# Minibinder substitutions against a Prevotellaceae serine acetyltransferase

The target was serine acetyltransferase from Prevotellaceae.

Target sequence: MNPFVQGVILTVSSLRLIPHILLYKLYSEQIDDDLLQVQDRKRGVRNFVKVMTRERTFRNLFYYRIGEYMATPIKWLCPGERTLNIWCPSIGKGAHFEHNYATYLNAESIGKNFYCLQLVTLGTGHHEGQEGRPVIGDNVKIMTGATVFGPIRIGNNVTIGAGAVVFKDVPDGCTVVGNPARIVK

Starting minibinder: QSLPERLREEIENMIDNLIKAGEAFSDFLSRLRSGDGDFEDNLADFNARFFDAMFPGDDDDDEFFQFFRRR

Backbone model:
Amino acid sequence: MNPFVQGVILTVSSLRLIPHILLYKLYSEQIDDDLLQVQDRKRGVRNFVKVMTRERTFRNLFYYRIGEYMATPIKWLCPGERTLNIWCPSIGKGAHFEHNYATYLNAESIGKNFYCLQLVTLGTGHHEGQEGRPVIGDNVKIMTGATVFGPIRIGNNVTIGAGAVVFKDVPDGCTVVGNPARIVK
Amino acid sequence: QSLPERLREEIENMIDNLIKAGEAFSDFLSRLRSGDGDFEDNLADFNARFFDAMFPGDDDDDEFFQFFRRR
């Protein structure tokens, strides 16, 4: 295909993102922190367009940030990953979702700089007679296939290893693996 | 600034950008009707002007956008 024709097609197809660019500019302080987590680590309209075009799970995060009222009328123009479900009422700045097929984020709260891979489940459960959702700290990384449930605290700077099953508190700075999860670091 | 004022400013900026993009399209059509210039050069000029109007920024080295800037 002629490179100039490809450029025209890309430009015209990006017209579907006009309302998204408007809302990006309105919410840029928070969205820019998320953009800085993507590989190019750049702010601005052009990088926003590139990331919205290439990164389906970033679309879910963008819609989460602007809220359901603003997002619902425009989602159909640029749909997110249908199997990434974000039911967490509070996620701190600088979140990074990568390959999030079949991922369910139902935590009470998540701190800053959250990193999450695919097949992750955060959910309700019982712990010591109480029902609730996890509270997750800052700089937490959750690897492929991990499950975290119940009214527990995941501390700051925690890494949850691939396939780990976590239903007890994890102290700051720890790495946990296995089912049931145990501290290895 | 209040949220309504910020929204108004961003809408006005978007309208200005759309006007610039429309001018680029109008110029392209004018050249097409008059037979002025080479078609691929005129299309490349339109594409570059339209993109710069709609998506302002500085990404000259970004491989994603290089399509618009090559001749």

All structures and binding outcomes here were predicted from modeled interfaces, not measured.

## 1. p.Gly57Asp + p.Phe64Glu

The calculation disfavored this pair relative to the starting design. It added negative charge at the binder's loop position 57 and in helix 3, beside an already acidic stretch. Neither design had a reliable pose, so contacts could not explain the difference. The start remained the running best.

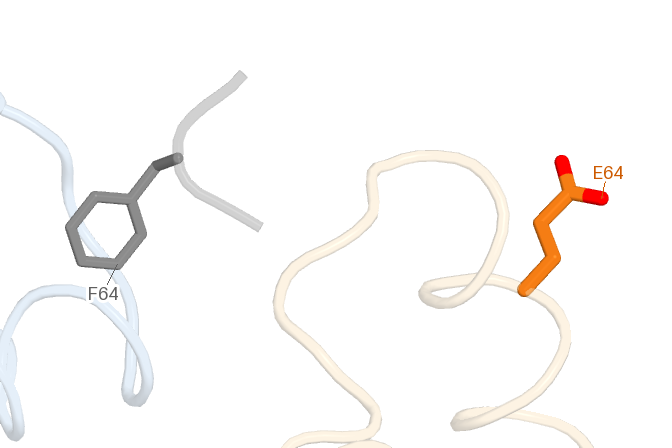
Close-up of p.Phe64Glu, old binder overlaid on the new pose, with the old side chain gray, the new one orange and no target residues (otherwise blue) near enough to draw. Throughout, dashed lines are the polar contacts of just the one model drawn; some don't hold up in repeat predictions, and the text doesn't count them.

## 2. p.Ile19Arg + p.Ala44Ser

Predicted affinity increased, and this variant became the running best. It had a credible pose, yet neither binder Arg19 in helix 1 nor Ser44 in helix 2 touched the target consistently. More polar surfaces may have discouraged competing orientations, but the contacts gave no direct explanation, and neither substitution could be credited alone.

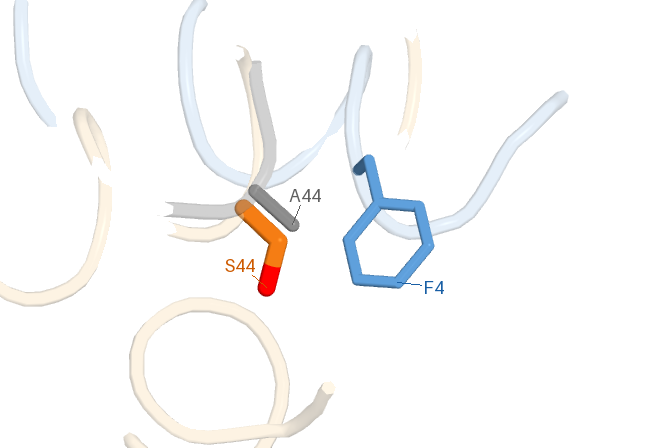
Close-up of p.Ala44Ser with target Phe4.

## 3. p.Arg6Lys + p.Phe64Leu

Predicted affinity decreased, and the pose became uncertain. Binder Arg6 in helix 1 had rested on target Leu26 and hydrogen-bonded to its backbone, while binder Phe64 had lain against target Lys50, Thr53 and Arg54. Lysine keeps the charge without arginine's broad hydrogen-bonding head, and leucine stays hydrophobic without the ring. Either loss could have mattered.

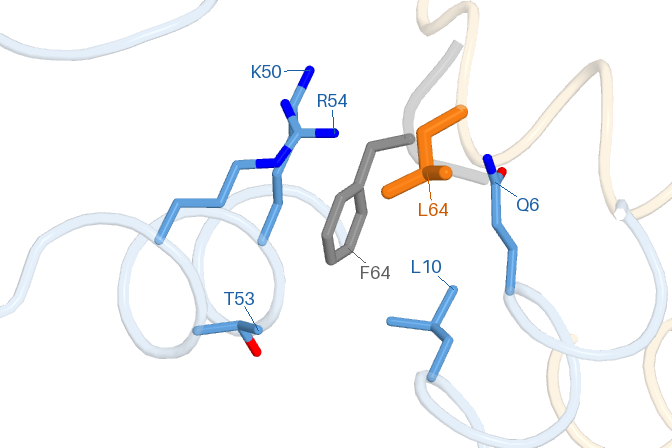
Close-up of p.Phe64Leu with target Gln6, Leu10, Lys50, Thr53 and Arg54.

## 4. p.Phe55Asn + p.Arg69Gly

These loop substitutions were disfavored by the calculation. Binder Phe55 had nestled against target Ser14, Ile21 and Val49, its backbone hydrogen-bonded to target Arg46. Removing binder Arg69 might have eased repulsion from that arginine, but no dependable pose remained. A small, polar asparagine probably covered the largely hydrophobic patch poorly.

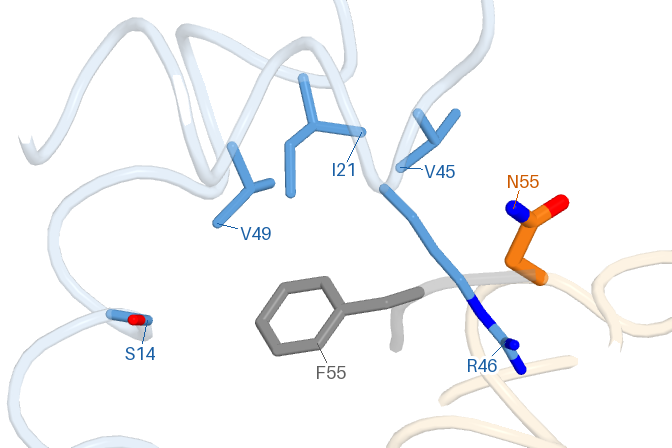
Close-up of p.Phe55Asn, overlaid on the earlier pose, with target Ser14, Ile21, Val45, Arg46 and Val49.

## 5. p.Gly57Asp + p.Phe65Val

This combination lowered predicted affinity and left the binder's placement unresolved. Binder Gly57 had made a backbone hydrogen bond to target Arg46, and binder Phe65 in helix 3 had leaned on target Arg46 and Lys50. Aspartate may have restricted the loop, or valine may have been too short to cover those long side chains.

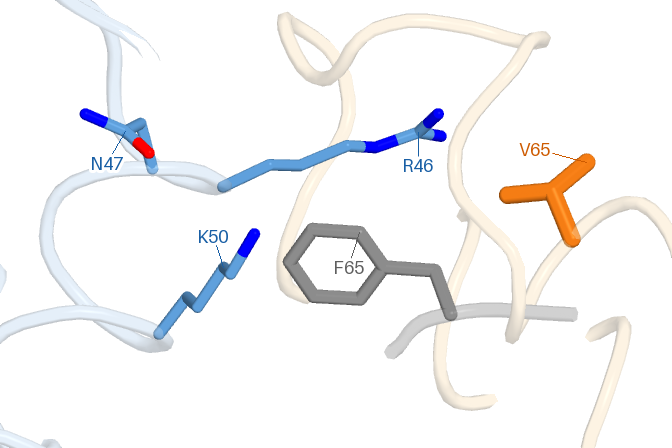
Close-up of p.Phe65Val, overlaid on the earlier pose, with target Arg46, Asn47 and Lys50.

## 6. p.Arg6Asn + p.Met54Lys

Predicted affinity decreased sharply, and no convincing pose was found. Asparagine was probably too short to reproduce binder Arg6's grip on target Leu26. In helix 2, lysine put a charge where binder Met54 had touched the hydrophobic target Ile18. Both were plausible costs, though their shares could not be separated.

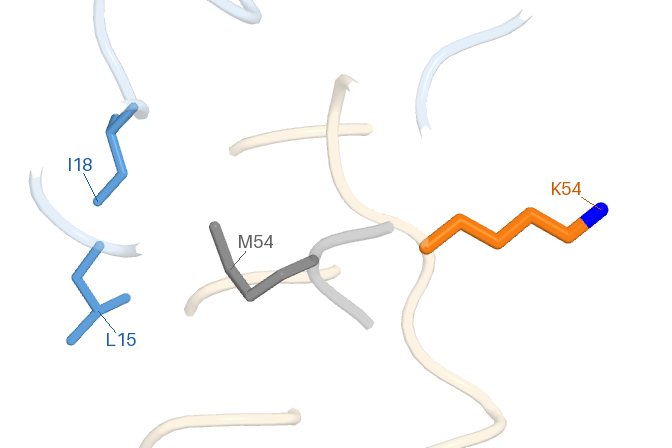
Close-up of p.Met54Lys, overlaid on the earlier pose, with target Leu15 and Ile18.

## 7. p.Glu10Asp + p.Asp60Thr

The calculation disfavored this variant, whose pose was unreliable. Binder Glu10 in helix 1 had lain along target Lys25 and formed a salt bridge with it, so the shorter aspartate may have lacked reach. Binder Asp60 had only grazed target Arg46, although removing its charge from the loop could also have contributed.

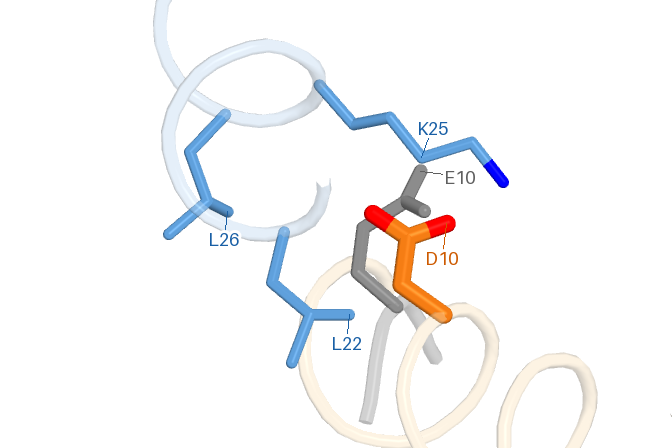
Close-up of p.Glu10Asp with target Leu22, Lys25 and Leu26.

## 8. p.Phe64Gln + p.Arg70Met

Predicted affinity fell with this pair, as did confidence in the pose. Binder Arg70, in the tail, had made no lasting target contact, so suspicion fell on losing the Phe64 ring beside target Lys50, Thr53 and Arg54. Glutamate, leucine and glutamine at binder position 64 had all appeared in disfavored variants, though always with a second substitution.

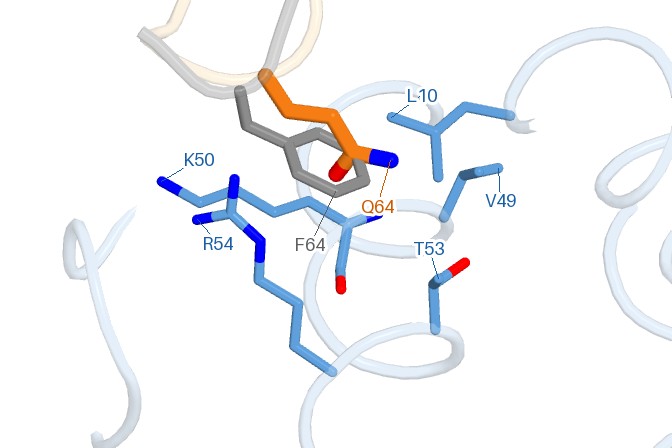
Close-up of p.Phe64Gln with target Leu10, Val49, Lys50, Thr53 and Arg54.

## 9. p.Arg71Gln

Predicted affinity was essentially unchanged. The binder's last residue did not engage the target steadily as either arginine or glutamine. Elsewhere, binder Met54 gained contact with target Ser14, and binder Phe55 with target Leu10, without a net benefit. The substitution was not kept.

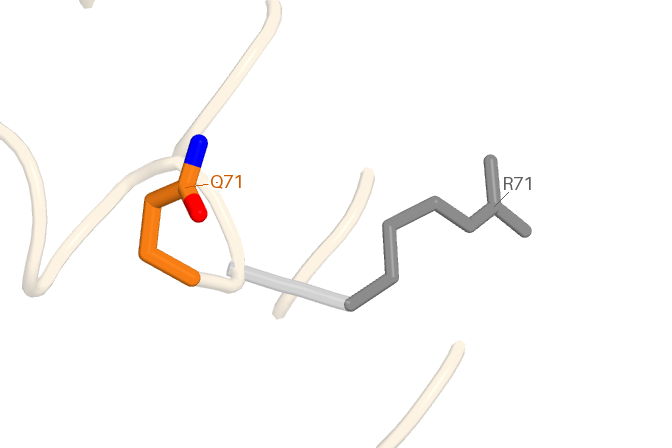
Close-up of p.Arg71Gln, old binder overlaid on the new pose, with no target residue near enough to draw.

## 10. p.Phe55Asp

This single substitution was disfavored by the calculation and left no trustworthy pose. Although aspartate might seem a good partner for target Arg46, the binder's hydrogen bond there had come from its backbone, while the ring covered target Ser14, Ile21 and Val49. Together with the asparagine variant, this suggested that binder position 55 needed hydrophobic bulk.

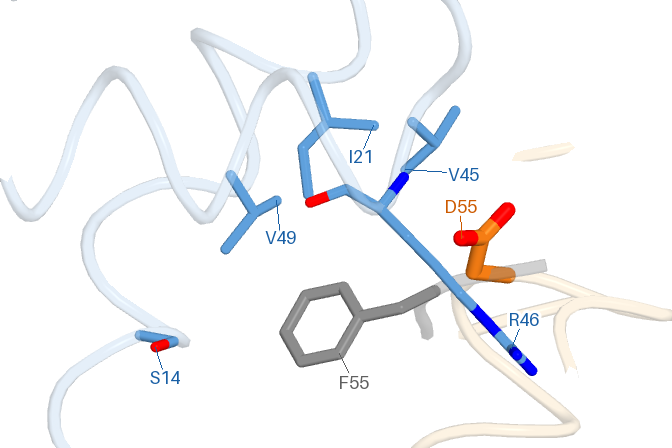
Close-up of p.Phe55Asp, overlaid on the earlier pose, with target Ser14, Ile21, Val45, Arg46 and Val49.

## 11. p.Arg70Tyr

The calculation was about neutral toward this substitution, and the running best stood. Like the arginine, binder Tyr70 found no stable partner on the target. This tolerance added to the suspicion that losing binder Phe64 had hurt variant 8.

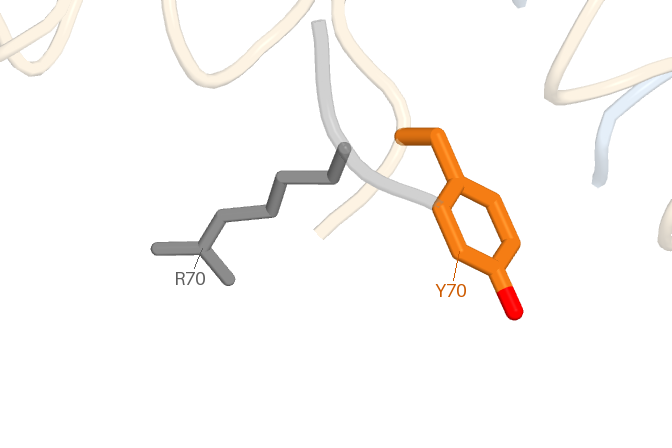
Close-up of p.Arg70Tyr, with no target residue near enough to draw.

## 12. p.Arg31Lys + p.Pro56Ala

Predicted affinity decreased, and the pose lost definition. Binder Arg31 in helix 1 had no persistent target contact, and binder Pro56 had merely brushed target Val45 and Arg46, so contacts explained little. Proline's rigidity may have helped position the neighboring binder Phe55.

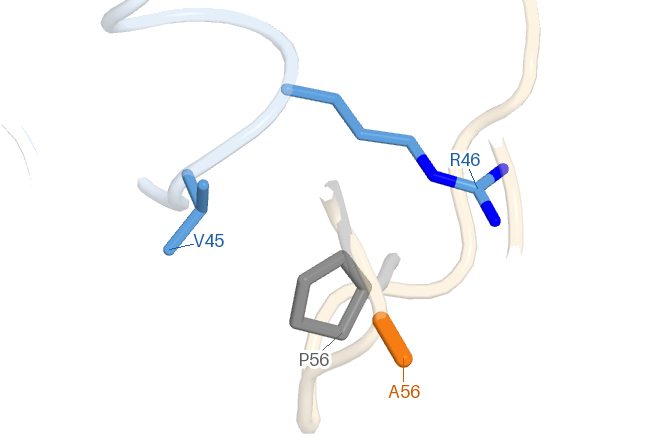
Close-up of p.Pro56Ala with target Val45 and Arg46.

## 13. p.Asp52Phe

The calculation disfavored phenylalanine at this helix 2 position. Binder Asp52 had formed a salt bridge with target Arg46, which an uncharged ring cannot make, and the variant could not be placed reliably. Charge pairing apparently mattered more here than added hydrophobic surface.

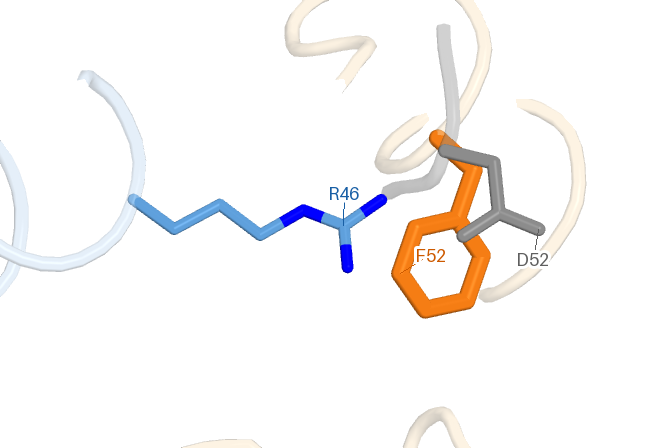
Close-up of p.Asp52Phe with target Arg46.

## 14. p.Met14Ile + p.Glu40Met

Predicted affinity dropped, leaving the pose in doubt. Binder Met14 in helix 1 had fitted against target Ile18, Ile21 and Leu22, whereas binder Glu40 in helix 2 had no regular partner. The shorter, branched isoleucine may have followed that surface less well than flexible methionine, though this was not tested alone.

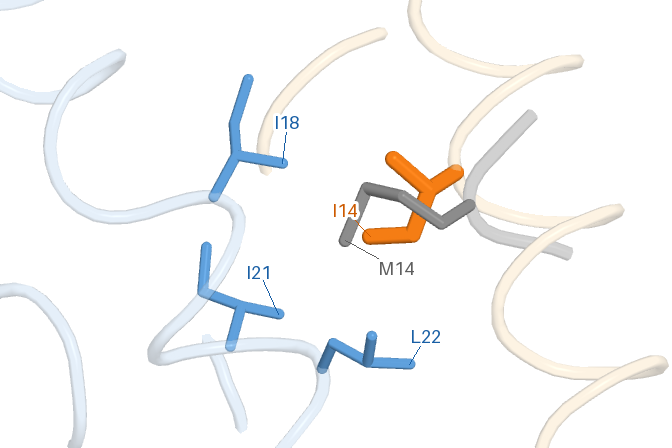
Close-up of p.Met14Ile with target Ile18, Ile21 and Leu22.

## 15. p.Asn47Phe

Predicted affinity increased greatly, making this variant the running best. Binder Asn47 in helix 2 had only skimmed target Gly7, but the new ring settled against target Phe4, Gly7 and Val8. Glycine's lack of a side chain probably left a hollow for it between hydrophobic neighbors.

The pose also shifted. Binder Glu40 gained contact with target Phe4, binder Phe46 with target Thr11, and binder Phe51 with target Gly7. Binder Phe51, Met54 and Phe55 lost their packing against target Arg46, Ile18 and Ser14, respectively. The gain may therefore have reflected this reseating as well as the ring itself.

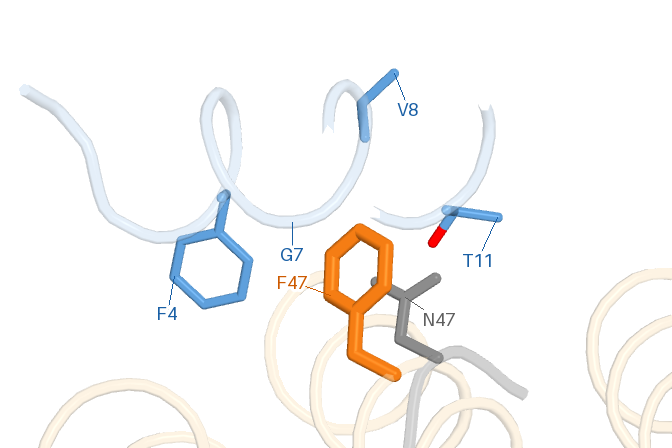
Close-up of p.Asn47Phe with target Phe4, Gly7, Val8 and Thr11.

## The overall best design

Variant 15, carrying p.Ile19Arg + p.Ala44Ser + p.Asn47Phe, was the overall best. It had a confidently modeled interface and was strongly favored over the start by the calculation.

Final minibinder: QSLPERLREEIENMIDNLRKAGEAFSDFLSRLRSGDGDFEDNLSDFFARFFDAMFPGDDDDDEFFQFFRRR

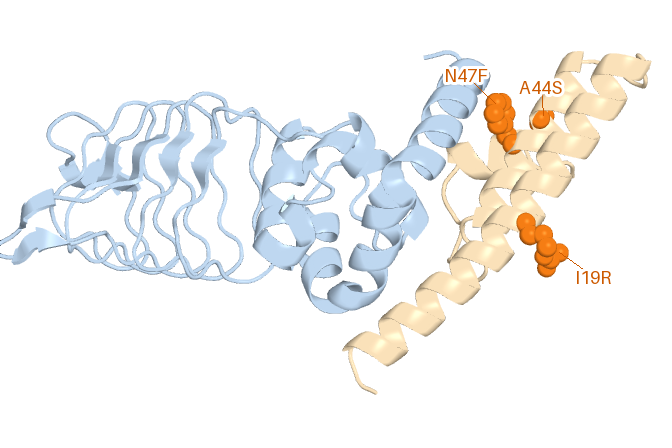
The final complex, with the target pale blue, the binder pale orange and side chains that differ from the start as orange spheres.

## What this target wants from a binder

The predictions favored hydrophobic, often aromatic, coverage of the target's N-terminal helical surface. Binder Phe47 over target Phe4, Gly7 and Val8 had the clearest support, with binder Phe46, Phe50 and Phe51 extending coverage around target Thr11. Binder Phe55 finished against target Val45, Arg46 and Val49. After the shift, binder Phe64 lay on target Gln6 and Leu10, binder Phe65 on target Leu10, Arg46 and Lys50, and binder Phe67 and Phe68 on target Pro3 and Phe4.

The target's basic residues suited acidic partners, notably binder Asp52 for target Arg46, with binder Asp62 bridging target Lys42 and Lys50. In helix 1, the predictions leaned toward long side chains: binder Arg6 at target Leu26, binder Glu10 at target Lys25, and binder Met14 across target Ile18, Ile21 and Leu22.

The calculation argued most directly against a small polar residue at binder position 55 and against trading binder Asp52 for a ring. Paired substitutions also cautioned against shortening the helix 1 contacts, removing the rings at binder positions 64 and 65, or altering binder Pro56 and Gly57. Single substitutions at binder positions 70 and 71 made little predicted difference.